User: Which surface of the bacterial translational regulator CsrA does this minibinder cover?

Target: MLVLTRKAGESIVIGHDIEVTVLEVRGEQVRLGIRAPRHVAVHRTEVYLAIQAENREAARSVAGLDALAAWWESRKRENEGENKGQEGE

Starting binder: SSSEEAEKFQYFAEKYSPKEIIEKLRALRNAVKNKESIAKYFDKIEKDKELREFLLAFLVYQLETFDLSEEQIKLYSLVVEILRELQ

In silico complex, binder last:
């Protein structure tokens, strides 16, 4: 485990293209600025873990695709534009 | 582009608690189980710009970021298609 000490206004670099800056320290809170490439997702840990856990649970029983697809096909026919008897294309 | 919607999810991830985010995803999953609930749900979505923008951003972020099952990919991709048409 690497341990670094930074003051407000100072930063760390991870690899070549991720930079974490300590913007401000306010009592028990630290404001961080993060610069990263678009393909690197950055979120609060609790948000990321909640989404990951929900995806794992949902993968066990995925329902509704057929009903949604049928509804959407019907909706598209009503909206005209695509009303040439084609099935959802 | 998909990156644009995924970046927009950053805003919502700071605004909503994790519980609120998951509750909105579960509401979508429950709604799509039958035609009657689907129609009611998307009528609501059509009138609720913030919810529509959230769902689009969130589902695109999901598709770009997480290792989803094939069925989840198909379902979320279809919802994204629908949401883009409602814009």
């Amino acid at each position: 485990m690497l341990v670094l000490t930074r003051k407000a206004g100072e930063s760390i670099v991870i690899g070549h293209d991720i930079e974490v800056t300590v913007l401000e320290v306010r009592g028990e809170q630290v404001r961080l600025g993060i610069r990263a490439p678009r393909h690197v997702a950055v979120h609060r840990t609790e948000v990321y873990l909640a989404i990951q856990a929900e995806n794992r649970e949902a993968a066990r029983s995925v329902a509704g695709l057929d009903a949604l697809a049928a509804w959407w096909e019907s909706r598209k026919r009503e909206n005209e534009g695509e009303n040439k008897g084609q099935e959802g294309e | 582009s998909s990156s644009e919607e995924a970046e927009k999810f950053q805003y919502f991830a700071e605004k909503y608690s994790p519980k609120e985010i998951i509750e909105k995803l579960r509401a979508l999953r429950n709604a799509v189980k039958n035609k009657e609930s689907i129609a009611k749900y998307f009528d609501k979505i059509e009138k609720d710009k913030e919810l529509r923008e959230f769902l689009l951003a969130f589902l695109v972020y999901q598709l770009e970021t997480f290792d989803l099952s094939e069925e989840q990919i198909k379902l979320y991709s279809l919802v994204v298609e629908i949401l883009r048409e409602l814009q």

Expert: It covers a loop from R38 to R44, the helix running on through I51, E54 and N55, and a later helix bearing L65, L68, W71 and W72. All structures and binding outcomes here are computer predictions, not measurements. Each candidate is compared with the parent, the best design so far.

User: Does R26F/V32A help, hurt or make no difference?

Expert: It is predicted to hurt. In the binder's second helix, R26 forms a salt bridge with target E54, which uncharged phenylalanine cannot keep. V32 rests against target G64 and L68, whereas the shorter alanine only grazes G64. Either loss could be responsible.

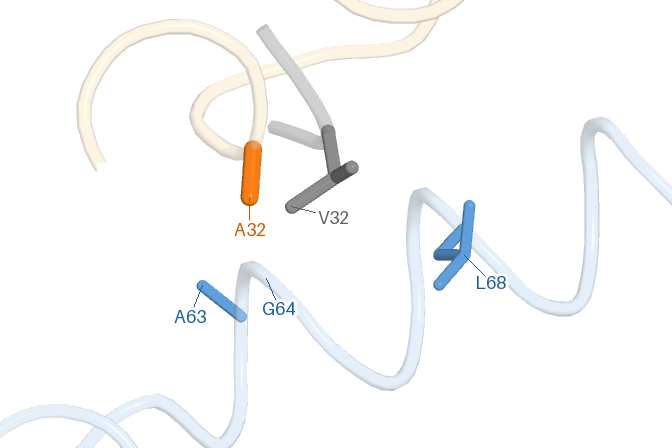
V32A near target A63, G64 and L68, with the old side chain gray, the new one orange and target residues blue. Dashes in these pictures mark polar contacts in a single prediction; only those that persist from model to model count as bonds in the text.

User: Does I22W/F66V bind more tightly or more loosely than the parent?

Expert: More loosely, in the prediction. Tryptophan at 22, in the second helix, keeps target A50 and E54 but trades I51 for A53. The binder's loop residue F66 covers target Y48, I51 and Q52, while valine just brushes N55. Both replacements give up I51, so poorer burial of that hydrophobic side chain may be the cost.

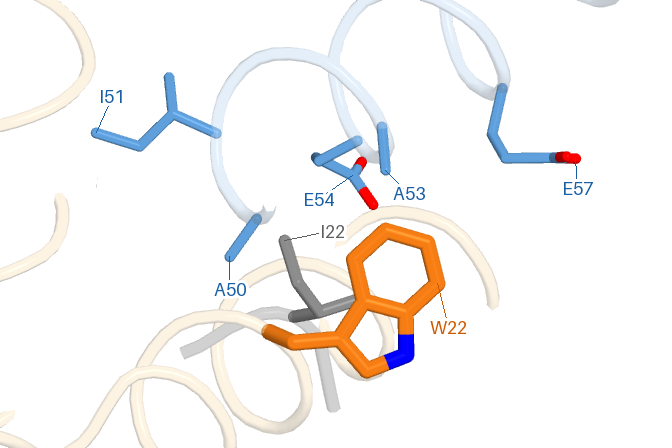
I22W with target A50, I51, A53 and E54.

User: Is F42M/L75M expected to strengthen or weaken binding?

Expert: Neither; predicted binding stays about the same. In the third helix, methionine at 42 keeps phenylalanine's contact with target W71 but loses L68. In the fifth, methionine at 75 settles against target G64 and L65, which leucine only skims. These changes may offset each other, or both may be minor. The parent stays.

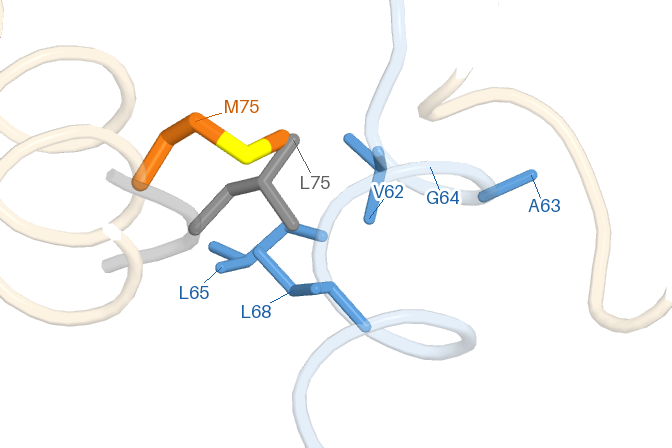
L75M beside target G64, L65 and L68.

User: Which binds more strongly, S3E/A13S or the parent?

Expert: The candidate appears stronger in the model and becomes the parent. Both replacements lie in the first helix. E3 lies against target R38, which serine hardly reaches, placing a negative charge near a positive one. S13 keeps alanine's backbone hydrogen bond to target R44 and adds a hydrogen bond to H43, plausibly through its hydroxyl. Either could supply the gain.

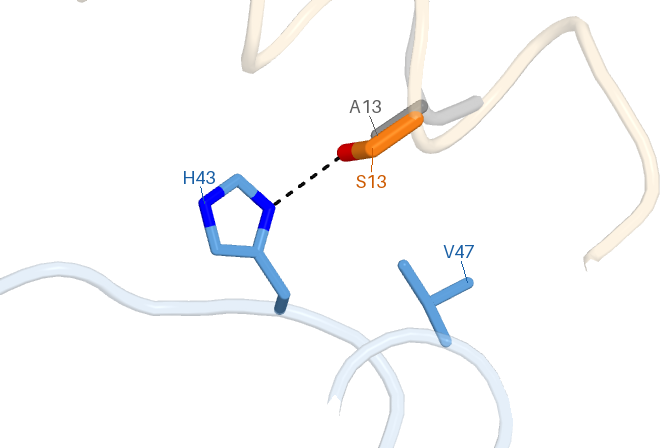
A13S with target H43 and V47.

User: How would you rate V32N/I82M?

Expert: It is predicted to hurt badly. Polar asparagine at 32 stays on target G64 but leaves hydrophobic L68. In the fifth helix, methionine at 82 touches the same target residues as isoleucine: L68, W71 and W72. Farther away, the binder's Q10 and S13 lose hydrogen bonds to target V42 and H43, so the damage may extend beyond the replaced sites.

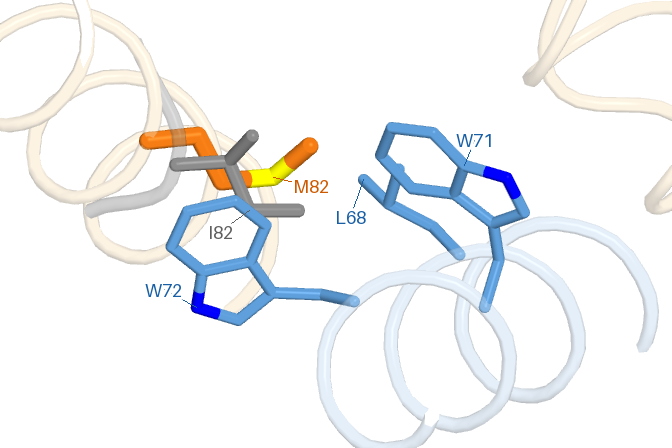
I82M against target L68, W71 and W72.

User: Is F42Q/L78F a tighter or looser binder?

Expert: Far looser, by prediction, and the model finds no reliable placement for it. In the parent, F42 meets target L68 and W71, and L78 in the fifth helix meets L68 and A69. A polar amide and a bulky ring might each disturb this hydrophobic patch, but there are no dependable new contacts to judge from.

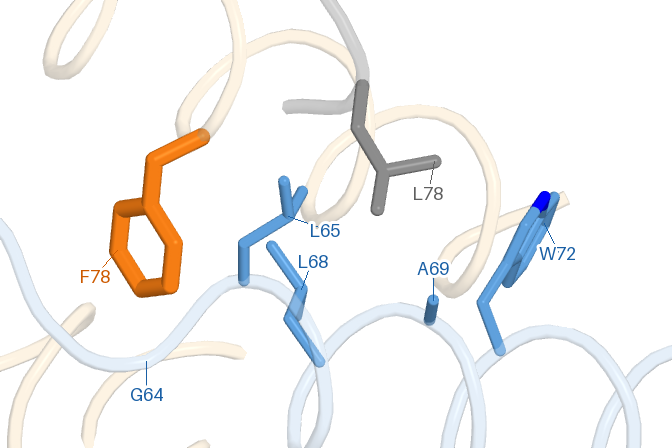
L78F laid onto the parent's pose, near target L65, L68, A69 and W72.

User: Should K74L/L78T strengthen or weaken binding?

Expert: It is predicted to weaken it greatly. Leucine at 74, in the fifth helix, lies on target L65 just as lysine does. Threonine at 78 keeps target L68 but loses A69. Being shorter and more polar than leucine, it probably fills this site poorly, although the charge removed at 74 could also matter.

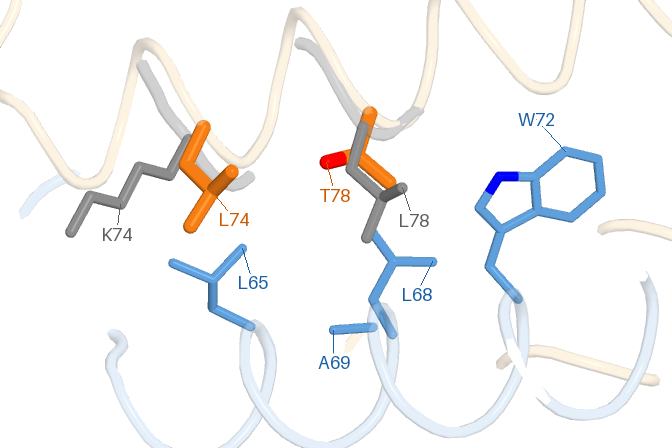
K74L/L78T with target L65, L68, A69 and W72.

User: How does P18F/L75M rank against the parent?

Expert: The parent is predicted to bind more strongly. P18, at the start of the second helix, touches target E46 and V47; phenylalanine shifts to V47 and A50. M75 rests on target L65. Since L75M also appears in a neutral candidate, suspicion leans toward losing the compact, rigid proline.

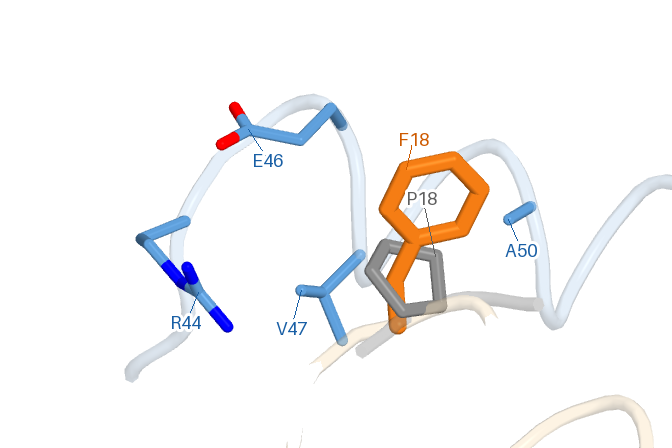
P18F with target R44, E46, V47 and A50.

User: Is R26N/L78R helpful, harmful or neutral?

Expert: Very harmful, in the prediction. Asparagine at 26 is short and uncharged, so the salt bridge to target E54 disappears. Arginine at 78 still reaches target L68 and A69, but brings a charge into hydrophobic surroundings, which is likely costly. The binder's Y16 also loses its backbone hydrogen bond to target R44.

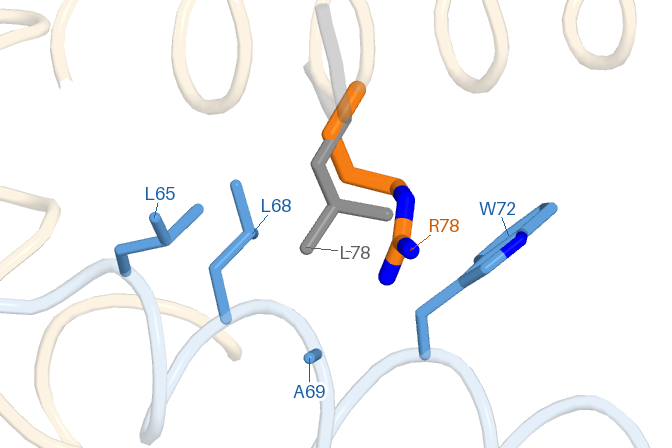
L78R among target L65, L68, A69 and W72.

User: Would Q10N/F66Y hold the target more tightly or more loosely?

Expert: More loosely, the model predicts. Q10, in the first helix, hydrogen-bonds to the backbone of target V42; asparagine, one carbon shorter, makes no lasting contact. Tyrosine at 66 preserves the packing on target Y48, I51 and Q52. Lost reach at 10 is the more visible explanation, though the added hydroxyl at 66 may contribute.

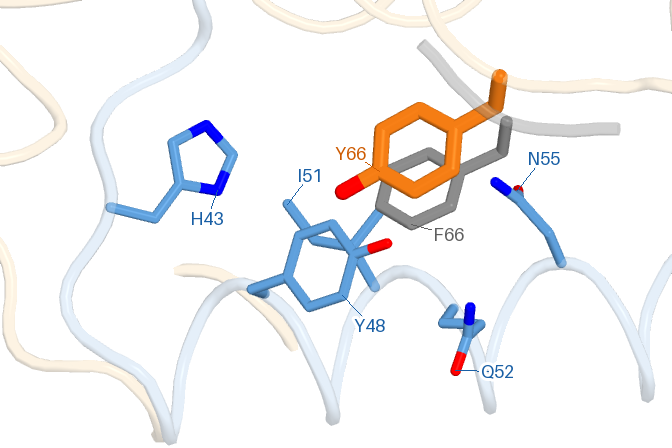
F66Y with target Y48, I51 and Q52.

User: Does L78F/I82Y strengthen or weaken predicted binding?

Expert: It weakens it sharply. Phenylalanine at 78 leaves target A69 and lies against L68, W71 and W72. Tyrosine at 82 keeps only W72, giving up L68 and W71, and the binder's E81 loses its hydrogen bond to W72. Two rings one helical turn apart probably crowd a surface that suits aliphatic side chains.

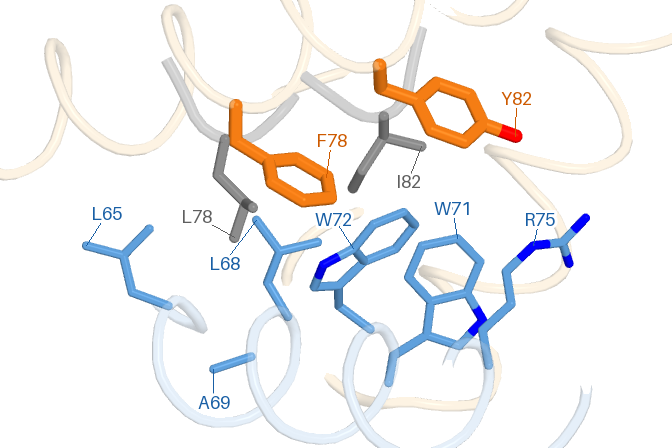
L78F/I82Y facing target L68, A69, W71 and W72.

User: Which ranks higher, L25V/K74R or the parent?

Expert: The parent, in predicted binding. Position 25, in the second helix, only grazes the target near E54 with either side chain, and arginine at 74 keeps lysine's contact with target L65. The binder's E3, Q10 and S13 lose contacts with the target loop, but the local changes do not explain why.

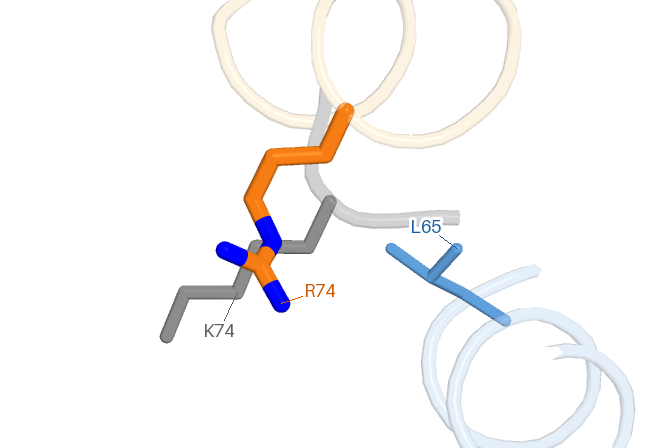
K74R beside target L65.

User: What is your rating of Q10I/Q72L?

Expert: It is predicted to hurt. Both glutamines hydrogen-bond to the target's backbone, Q10 at V42 and Q72, in the fifth helix, at N55. Isoleucine at 10 makes no stable contact, while leucine at 72 leans on target N55 and A58 without the bond. Hydrophobic side chains seem poor substitutes for these amides.

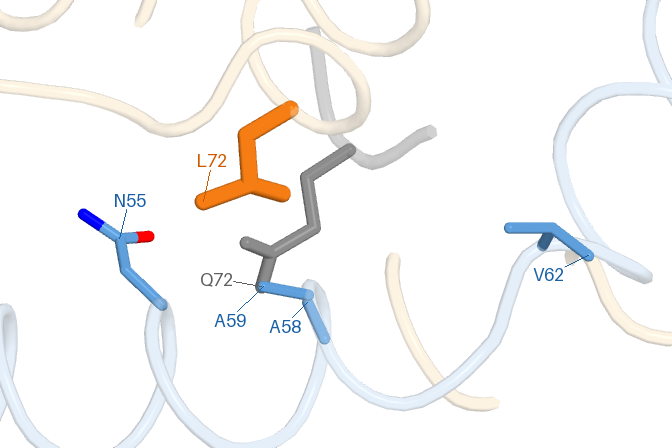
Q72L with target N55, A58, A59 and V62.

User: Is binding tighter or looser with V32I/F42L?

Expert: It is predicted to be looser. Although larger than valine, isoleucine at 32 loses target L68 and scarcely meets G64. Leucine at 42 keeps target W71 but also loses L68. Methionine at 42 drops that same contact in a neutral candidate, so the fit at 32 is the likelier problem.

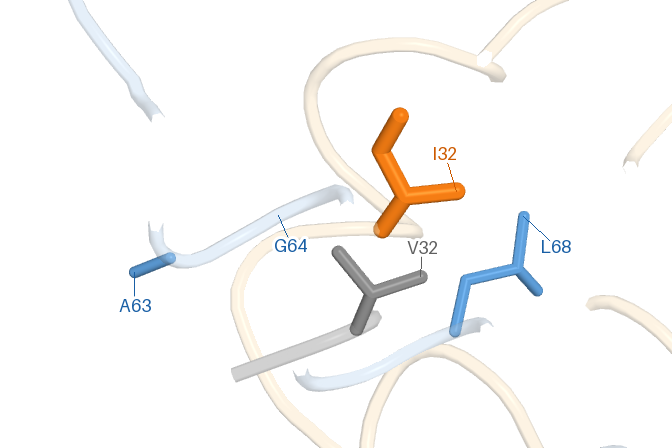
V32I near target A63, G64 and L68.

User: Will Y16V/E85Q strengthen or weaken the interaction?

Expert: It is predicted to weaken it. Position 16, in the loop after the first helix, keeps its backbone hydrogen bond to target R44. Glutamine at 85, near the binder's end, touches target W72 as glutamate does. The contacts leave this result unexplained.

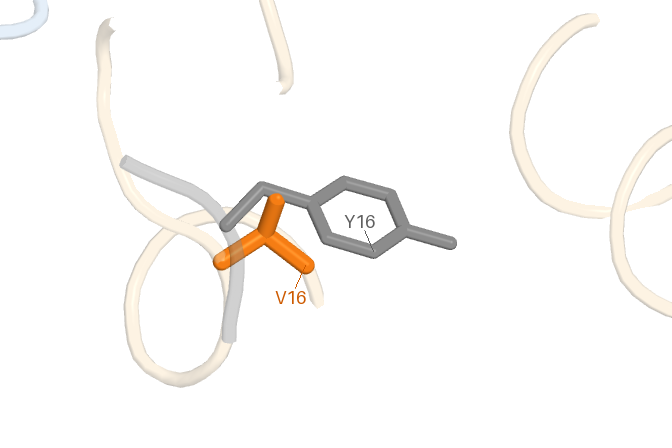
Y16V, with no target residue close enough to be drawn.

User: Where does Y16W/I38M stand relative to the parent?

Expert: The parent is the stronger predicted binder. Tryptophan at 16 retains the backbone bond to target R44, and methionine at 38, in the third helix, retains target A67, L68 and W71. However, the binder's I82 loses W71. Replacing branched isoleucine with flexible methionine may unsettle the neighboring packing, though tryptophan could also be responsible.

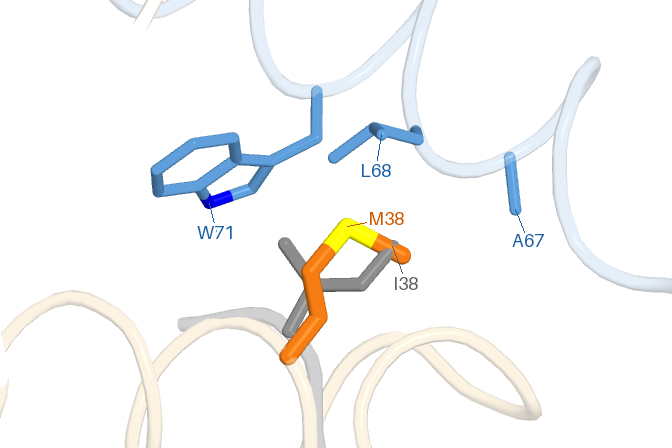
I38M against target A67, L68 and W71.

User: Does A6L/Y11K help, hurt or change nothing?

Expert: It is predicted to help, and it becomes the parent. In the first helix, leucine at 6 reaches target H39, where alanine has no lasting contact. The binder's E3 also gains H39, and Q10 now nestles against target V42 and H43. Neither tyrosine nor lysine at 11 holds a target contact. Leucine's longer hydrophobic side chain is the apparent explanation, but an indirect effect of K11 remains possible.

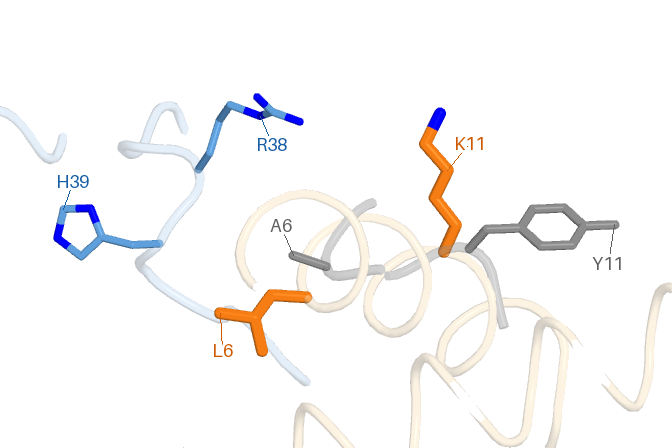
A6L/Y11K with target R38 and H39.

User: Does F58Y/L78V bind more tightly or more loosely?

Expert: More loosely, according to the model. Tyrosine at 58, in the fourth helix, stays on target I51 as phenylalanine does. L78 spans target L68, A69 and W72 in this parent, while valine reaches only L68. The shorter side chain probably underfills the site, though the hydroxyl at 58 may carry its own cost.

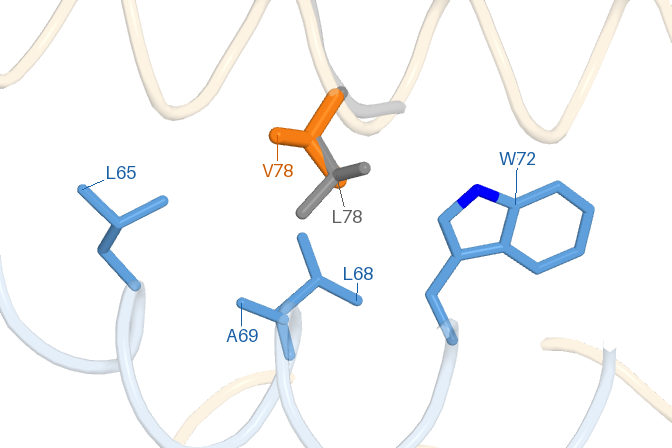
L78V with target L65, L68, A69 and W72.

User: Which design is best overall, and what does this target want?

Expert: The best carries S3E/A6L/Y11K/A13S, all in the first helix. Its predicted binding is far better than the starting design's, and its interface is modelled with confidence.

Final binder: SSEEELEKFQKFSEKYSPKEIIEKLRALRNAVKNKESIAKYFDKIEKDKELREFLLAFLVYQLETFDLSEEQIKLYSLVVEILRELQ

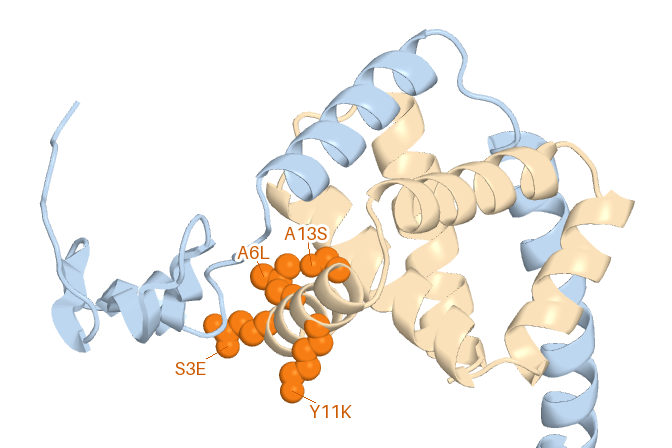
The final complex, with the target pale blue, the binder pale orange and the side chains that differ from the start as orange spheres.

Because replacements come in pairs, preferences at single positions are inferences. Along the target's R38 to R44 loop, the predictions favor acidic binder residues at 3 and 7 near R38, leucine at 6 against H39, glutamine at 10 reaching the V42 backbone, and serine at 13 bonding to H43.

Along the following helix, they favor keeping hydrophobic F9, I22, F58 and F66 around target I51, with compact P18 on V47. Binder R26 and R29 pair with target E54, and Q62 and Q72 hydrogen-bond to N55.

Around target L68, W71 and W72, they favor closely fitting hydrophobic residues: V32, I38, L78 and I82, with F42 apparently tolerating methionine. Every candidate that alters 32 or 78 fares worse. The predictions therefore argue against resizing those side chains, putting polar or charged groups on that patch, or removing the binder's salt bridges and hydrogen bonds to the target.